The target is a response regulator transcription factor from Kocuria carniphila.

Target sequence: MHAQTHDLTIIGNVFQRLQAVRRSAGVPELTPREFDVLERLRQGLMNREIAEIFHITENTVEYHMKNLLQKLGARNRLEVIERASSLGI

Starting nanobody (VHH), numbered sequentially along the chain: QVQLQESGGGLVQAGGSLRLSCAASGTGVNKFFEGWYRQAPGKQREWVAGIEEMWVFMYADFVKGRFTISRDNAKNTVFLQMNSLKPEDTAVYYCNRFAVSHFWIRLPWGKGTQVTVSS

Structure prediction before any mutation:
């Protein structure tokens, strides 16, 4: 077994444990892409700019935005950011 | 770029205490899970404890209340307070962090800090 493979297994296990802690605290589980979009919203990027960074369409960004709104119970981009912050994500 | 440096290791007798420090330098705005890991000679590296900001604190089962992880945001430093040390805790201790969104995005391992617990 390569050392790099073992290190990823250890960190992967810690990540899964973190997700379990979040679930027990009632924090919604976001996908990696939803985290990507959230991070860029915090930076103030528009959907077009986010799409360019990830080499995807604006429609795909809007899909992830809709999921963020639903999972966070938010009505708009600002509420997505505010609610994510209050949940520690 | 963020760089991490471990310090605070040393030689102590069983039952003693040590406080490890993980000083970060550079800039970063991503959310990270910061953690301590250890590797004894001939063994695989294992996770010890972790902290996400000031809200989430996690410990490996073998810690059993003996270690406490904490963070000083003003100093950009993570600490591991190790009490009731046992010879089995002898290892090189490493700090690291990974992105909470993409756990494979992590810093390279540093040199670590040696902790030696004599019986």

All structures and outcomes described here come from computational prediction, and none from measurement.

The first trial makes the edit V56I in CDR2 of the binder, where the valine only grazes target L18 and V21. The variant is set against the parent sequence (the best design so far, here the starting one), and its predicted binding is about the same. I56 packs against both target residues, while contact with target P32 passes from binder H102 to W104. The hydrophobic patch appears to accept an extra methyl group without rewarding it, and the edit is not kept.

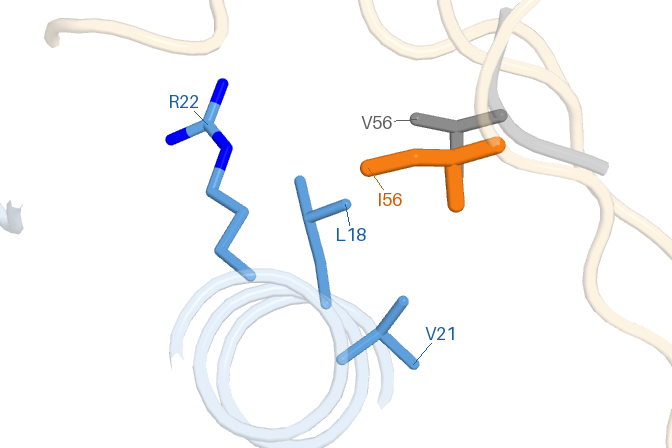
V56I beside target L18, V21 and R22, with the old side chain in gray, the new one in orange and the target's residues in blue. Only one of the repeated predictions is pictured each time, with dashes for its possible hydrogen bonds; the discussion ignores those that don't recur across predictions.

Trial 2 concerns E52D in CDR2, where the glutamate forms a salt bridge with target R22. Predicted binding worsens. The variant cannot be placed on the target with confidence, so its contacts are unknown. Aspartate keeps the charge but is one methylene shorter, which suggests that the carboxylate needs the reach of glutamate to meet R22. E52 stays.

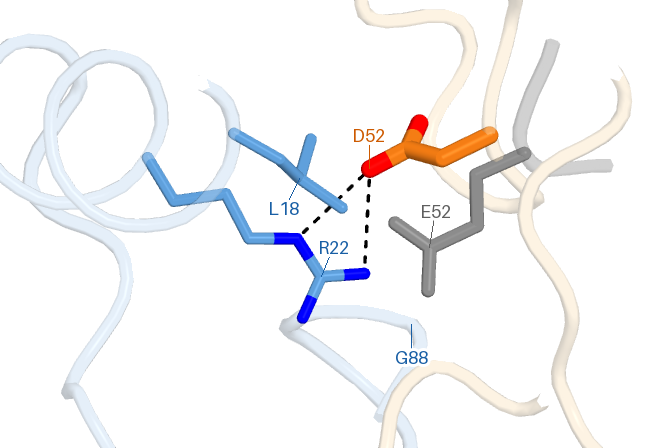
E52D with target L18, R22 and G88.

Trial 3 combines F98S, S101G and F103R, all in CDR3. In the parent sequence, F98 lies against target I11, V14 and F15, S101 against F35, and F103 against G12 and F15. The variant is expected to bind less strongly than the parent sequence and is dropped. No reliable complex emerges. Replacing two aromatic rings with a small polar group and a charge probably leaves the hydrophobic face of the target helix poorly covered, although no single edit can be blamed.

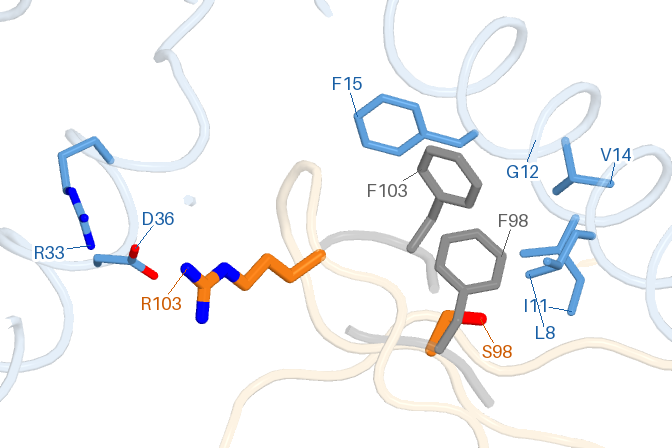
F103R and F98S, laid onto the pose of the parent sequence, near target I11, G12, V14 and F15.

Trial 4 also alters CDR3, with F98L, H102D and W104R. F98 covers target I11, V14 and F15, H102 touches target P32, and W104 has no stable partner. The model estimates that these edits diminish binding, and they are discarded. The binding mode is again uncertain. Leucine may fill the F98 site less well, and an aspartate at 102 may be repelled by nearby target D36, but these effects cannot be separated from each other or from W104R.

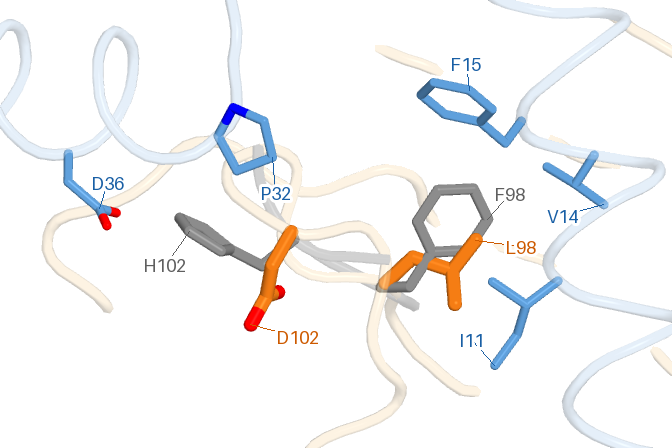
F98L and H102D with target I11, V14, F15, P32 and D36.

Trial 5 introduces N30R in CDR1, where the asparagine makes only marginal contact with target E39. The edit is classed as neutral for predicted affinity. R30 packs against E39 and forms a salt bridge with it. A charge pair at the edge of an interface may gain little more than it costs in lost hydration and side-chain freedom. The parent sequence is unchanged.

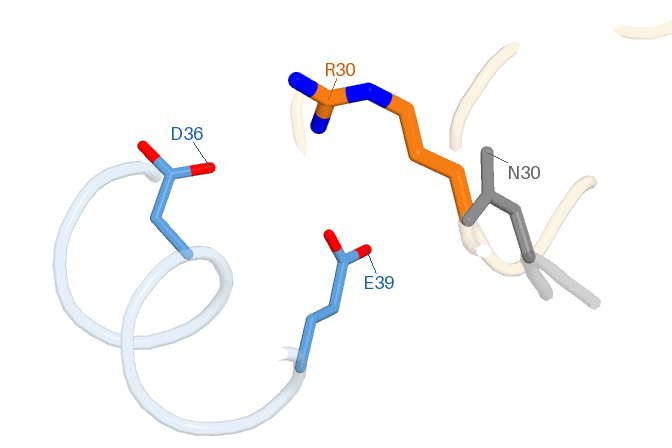
N30R with target D36 and E39.

Trial 6 makes the edit S101Y in CDR3, where the serine contacts only target F35. Against the parent sequence, the predicted binding of the variant is superior. Y101 packs on target L30, F35 and I89 and forms a hydrogen bond with R22. Tyrosine probably suits this site because its ring fills hydrophobic space that serine leaves empty, while its hydroxyl finds a polar partner. Elsewhere, binder V56, V100 and W104 gain contact with target V21, L18 and P32, respectively, and the salt bridge from binder D61 to target R17 is lost. The variant becomes the parent sequence.

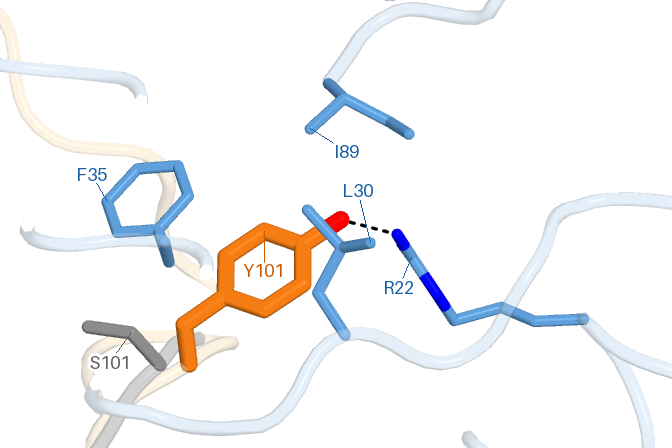
S101Y with target R22, L30, F35 and I89.

Trial 7 brings together N30R in CDR1, Y59H in CDR2 and V100I in CDR3. In the current parent sequence, N30 has no persistent contact, Y59 makes a backbone hydrogen bond to target R17, and V100 rests on target L18. With these edits, modelled binding improves. R30 forms a salt bridge with target E39, though it also sits near the like charge of R42, while H59 and I100 keep the contacts of the residues they replace. Binder W55 now packs on target R22, and the bridge from binder D61 to target R17 returns. The larger isoleucine may cover L18 better, but the gain cannot be assigned to one edit, and N30R alone was neutral in the earlier background. All three edits are carried forward.

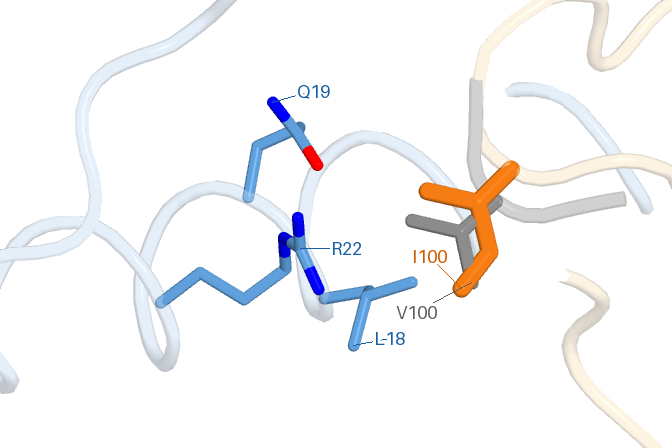
V100I with target L18, Q19 and R22.

Trial 8 tests K31G in CDR1. The lysine packs on target F35 and I89 and donates a hydrogen bond to the backbone of G88. The variant is predicted to bind less strongly than the parent sequence. G31 only brushes F35. Binder R30, R45 and W55 pick up packing with target R42, I10 and G88, respectively, but W55 leaves target R22 and W104 leaves target P32. Lysine seems useful both for its aliphatic stem and for its terminal amine, neither of which glycine supplies, and K31 is retained.

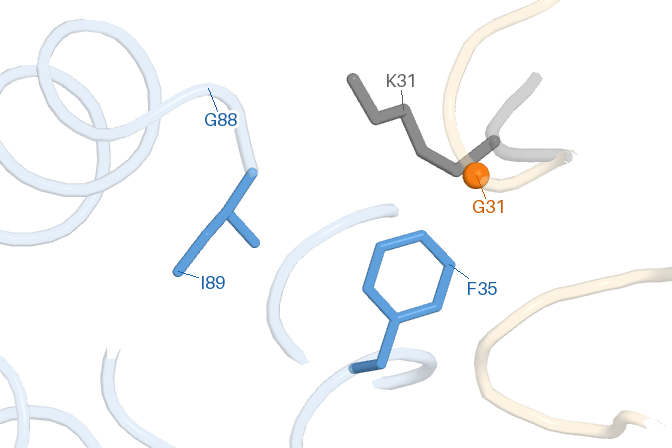
K31G with target F35, G88 and I89.

Trial 9 makes the edit F103L in CDR3, where the ring lies on target G12 and F15. The model estimates that the edit weakens binding. L103 still touches F15 but no longer reaches G12. Farther away, binder R30 moves off target E39 and R42, and binder W55 off target R22. A glycine leaves a shallow hollow on a helix, which a flat ring probably covers better than a branched side chain. F103 stays.

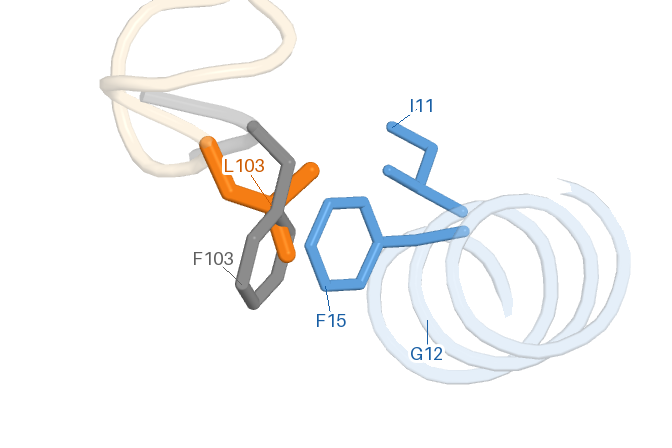
F103L with target I11, G12 and F15.

Trial 10 combines R30Y and F33Y in CDR1 with R106L in CDR3. R30 pairs with target E39 close to R42, F33 packs on V14 and L18, and R106 lies against I11. The set is classed as strongly reducing predicted affinity and is not adopted. The model settles on no dependable arrangement of the two proteins. Removing the salt bridge and pushing a hydroxyl toward a hydrophobic surface are both plausible costs, but the share of each edit is unknown.

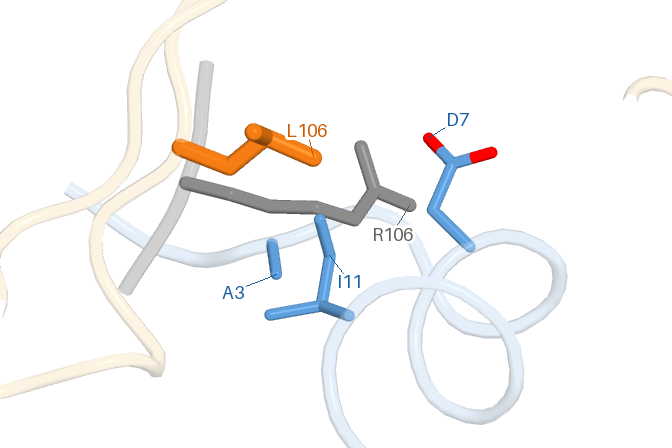
R106L with target A3, D7 and I11.

Trial 11 makes the edit V56G in CDR2, where the valine now packs on target L18. Compared with the parent sequence, the predicted binding of the variant is far inferior. G56 has no lasting contact with the target. Binder M54 gains packing on target G88, but the salt bridges from binder R30 and D61 and the hydrogen bond from K31 all disappear. Since isoleucine was tolerated here, the position seems to need a hydrophobic side chain, and glycine may also loosen the loop. V56 is kept.

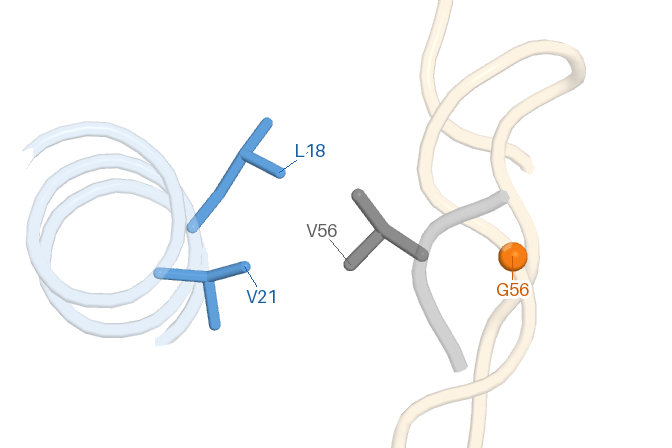
V56G with target L18 and V21.

Trial 12 examines F98W, at the CDR3 position that covers target I11, V14 and F15. Computed binding worsens. W98 touches the same target residues, but binder Y37 loses target I11 and binder D61 loses its bridge to target R17. The larger indole may crowd the site and displace its neighbours. The parent sequence stands.

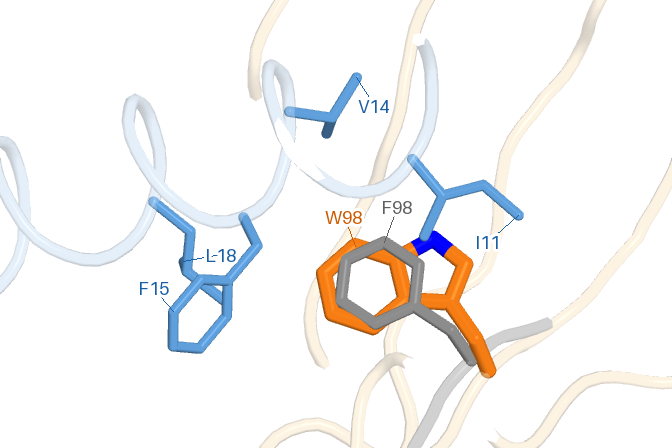
F98W with target I11, V14, F15 and L18.

Trial 13 makes the edit F98Y, adding a hydroxyl to that same ring on target I11, V14 and F15. The variant is expected to bind far less strongly than the parent sequence and is set aside. Its position on the target is unresolved. The hydroxyl would probably be buried with little room and no hydrogen-bond partner. Together with F98W, this points to a snug, nonpolar site matched to phenylalanine.

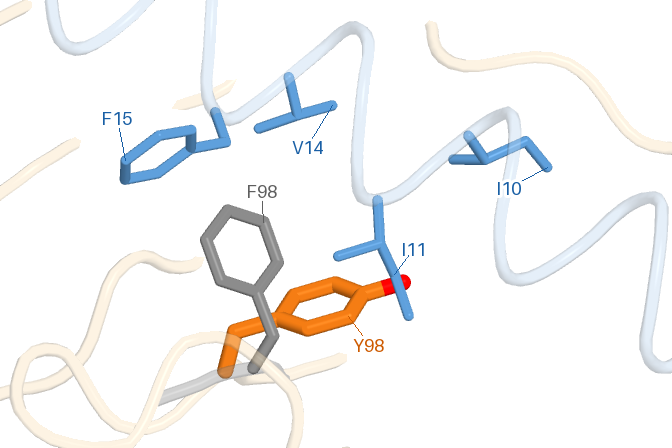
F98Y with target I10, I11, V14 and F15.

Trial 14 combines K31V, F98A and Y101P. K31 contacts target F35, G88 and I89, F98 covers I11, V14 and F15, and Y101 engages R22, L30, F35 and I89. The model estimates that the edits greatly diminish binding, and none is kept. No trustworthy complex is obtained. The variant gives up two large rings and the lysine amine at once, and proline may distort CDR3, so several causes are possible.

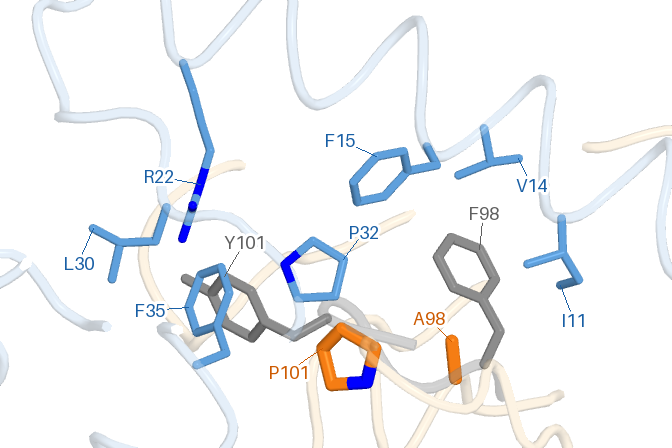
Y101P and F98A with target I11, V14, F15, R22, L30 and F35.

Trial 15 introduces F33R, E52R and Y101N. F33 packs on target V14 and L18, while E52 and Y101 both bond to target R22, the tyrosine also filling the site at L30, F35 and I89. The combination is classed as sharply lowering predicted affinity and is discarded. Its contacts cannot be assigned with confidence. R33 would put a charge on a hydrophobic patch, R52 would face the like charge of target R22, and N101 lacks a ring; any of these could contribute.

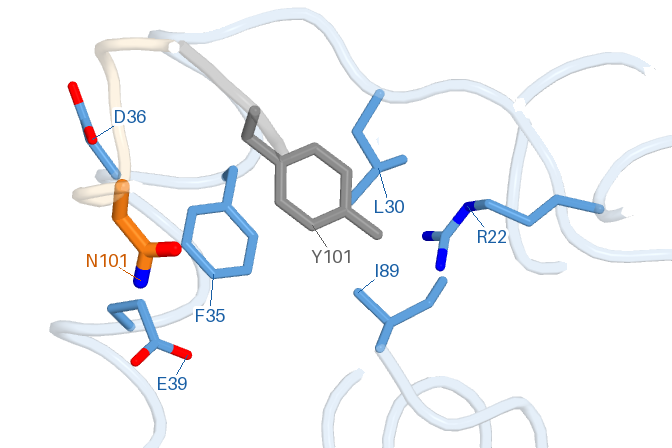
Y101N, laid onto the pose of the parent sequence, near target R22, L30, F35 and I89.

Trial 16 combines R30Y, F33V and Y101T. R30 bridges to target E39, F33 covers V14 and L18, and Y101 spans R22, L30, F35 and I89. Set against the parent sequence, the variant has far poorer predicted binding and is dropped. The model again finds no convincing fit. Valine and threonine probably leave gaps where the rings were, and tyrosine cannot replace the salt bridge, though the edits are not tested separately.

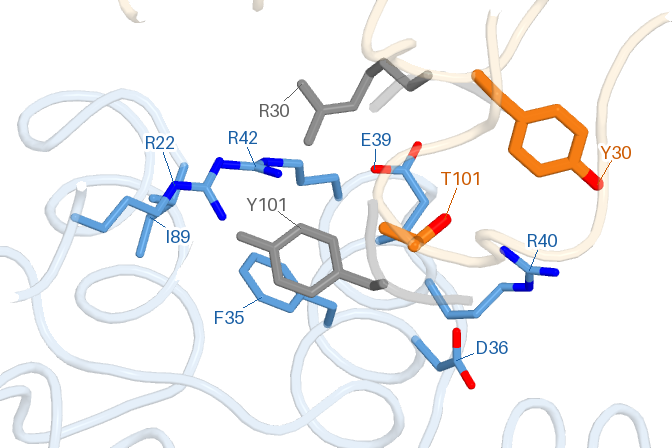
Y101T and R30Y with target R22, F35, E39, R42 and I89.

Trial 17 makes the edit R106H in CDR3, where the arginine packs on target I11. Predicted binding improves. H106 packs on the same residue, so the contacts do not explain the gain. A compact, largely uncharged ring may sit more easily beside isoleucine than a long, charged side chain does. The edit is carried forward.

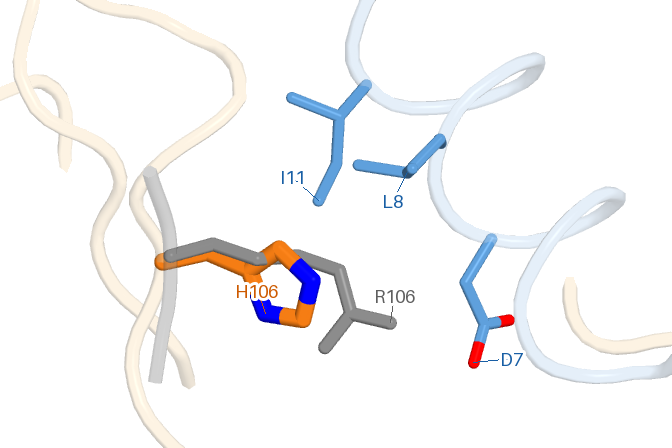
R106H with target D7, L8 and I11.

This variant is the best design overall. It differs from the start by N30R, Y59H, V100I, S101Y and R106H, its interface is modelled with confidence, and its predicted binding is far better than that of the starting nanobody.

Final sequence: QVQLQESGGGLVQAGGSLRLSCAASGTGVRKFFEGWYRQAPGKQREWVAGIEEMWVFMHADFVKGRFTISRDNAKNTVFLQMNSLKPEDTAVYYCNRFAIYHFWIHLPWGKGTQVTVSS

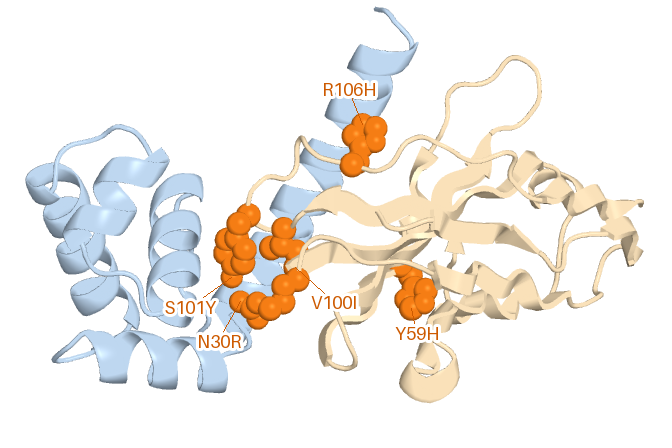
The whole final complex, with the target in pale blue, the binder in pale orange and the side chains that differ from the start as orange spheres.

The predictions favor a binder that closely covers the hydrophobic helical face formed by target I11, G12, V14, F15, L18 and V21. On the binder, this means phenylalanine at 98, a flat ring at 103, and valine or isoleucine at 56, supported by F33, W47, M58 and I100. Histidine is preferred to arginine at 106, beside target I11. At the second hydrophobic site, formed by target L30, F35 and I89, the predictions favor tyrosine at binder position 101, with its hydrogen bond to target R22, and lysine at 31, reaching the backbone of target G88.

Among the polar contacts, binder position 52 is best served by the full length of glutamate opposite target R22. The salt bridge from binder R30 to target E39 is present in the best design but shows no benefit when introduced alone. Framework R45 and W109 engage target D7, although no trial tests their importance. The predictions argue against a larger or more polar ring at binder position 98, glycine at 31 or 56, leucine at 103, aspartate at 52, and combinations of edits that strip aromatic side chains from the core of the interface.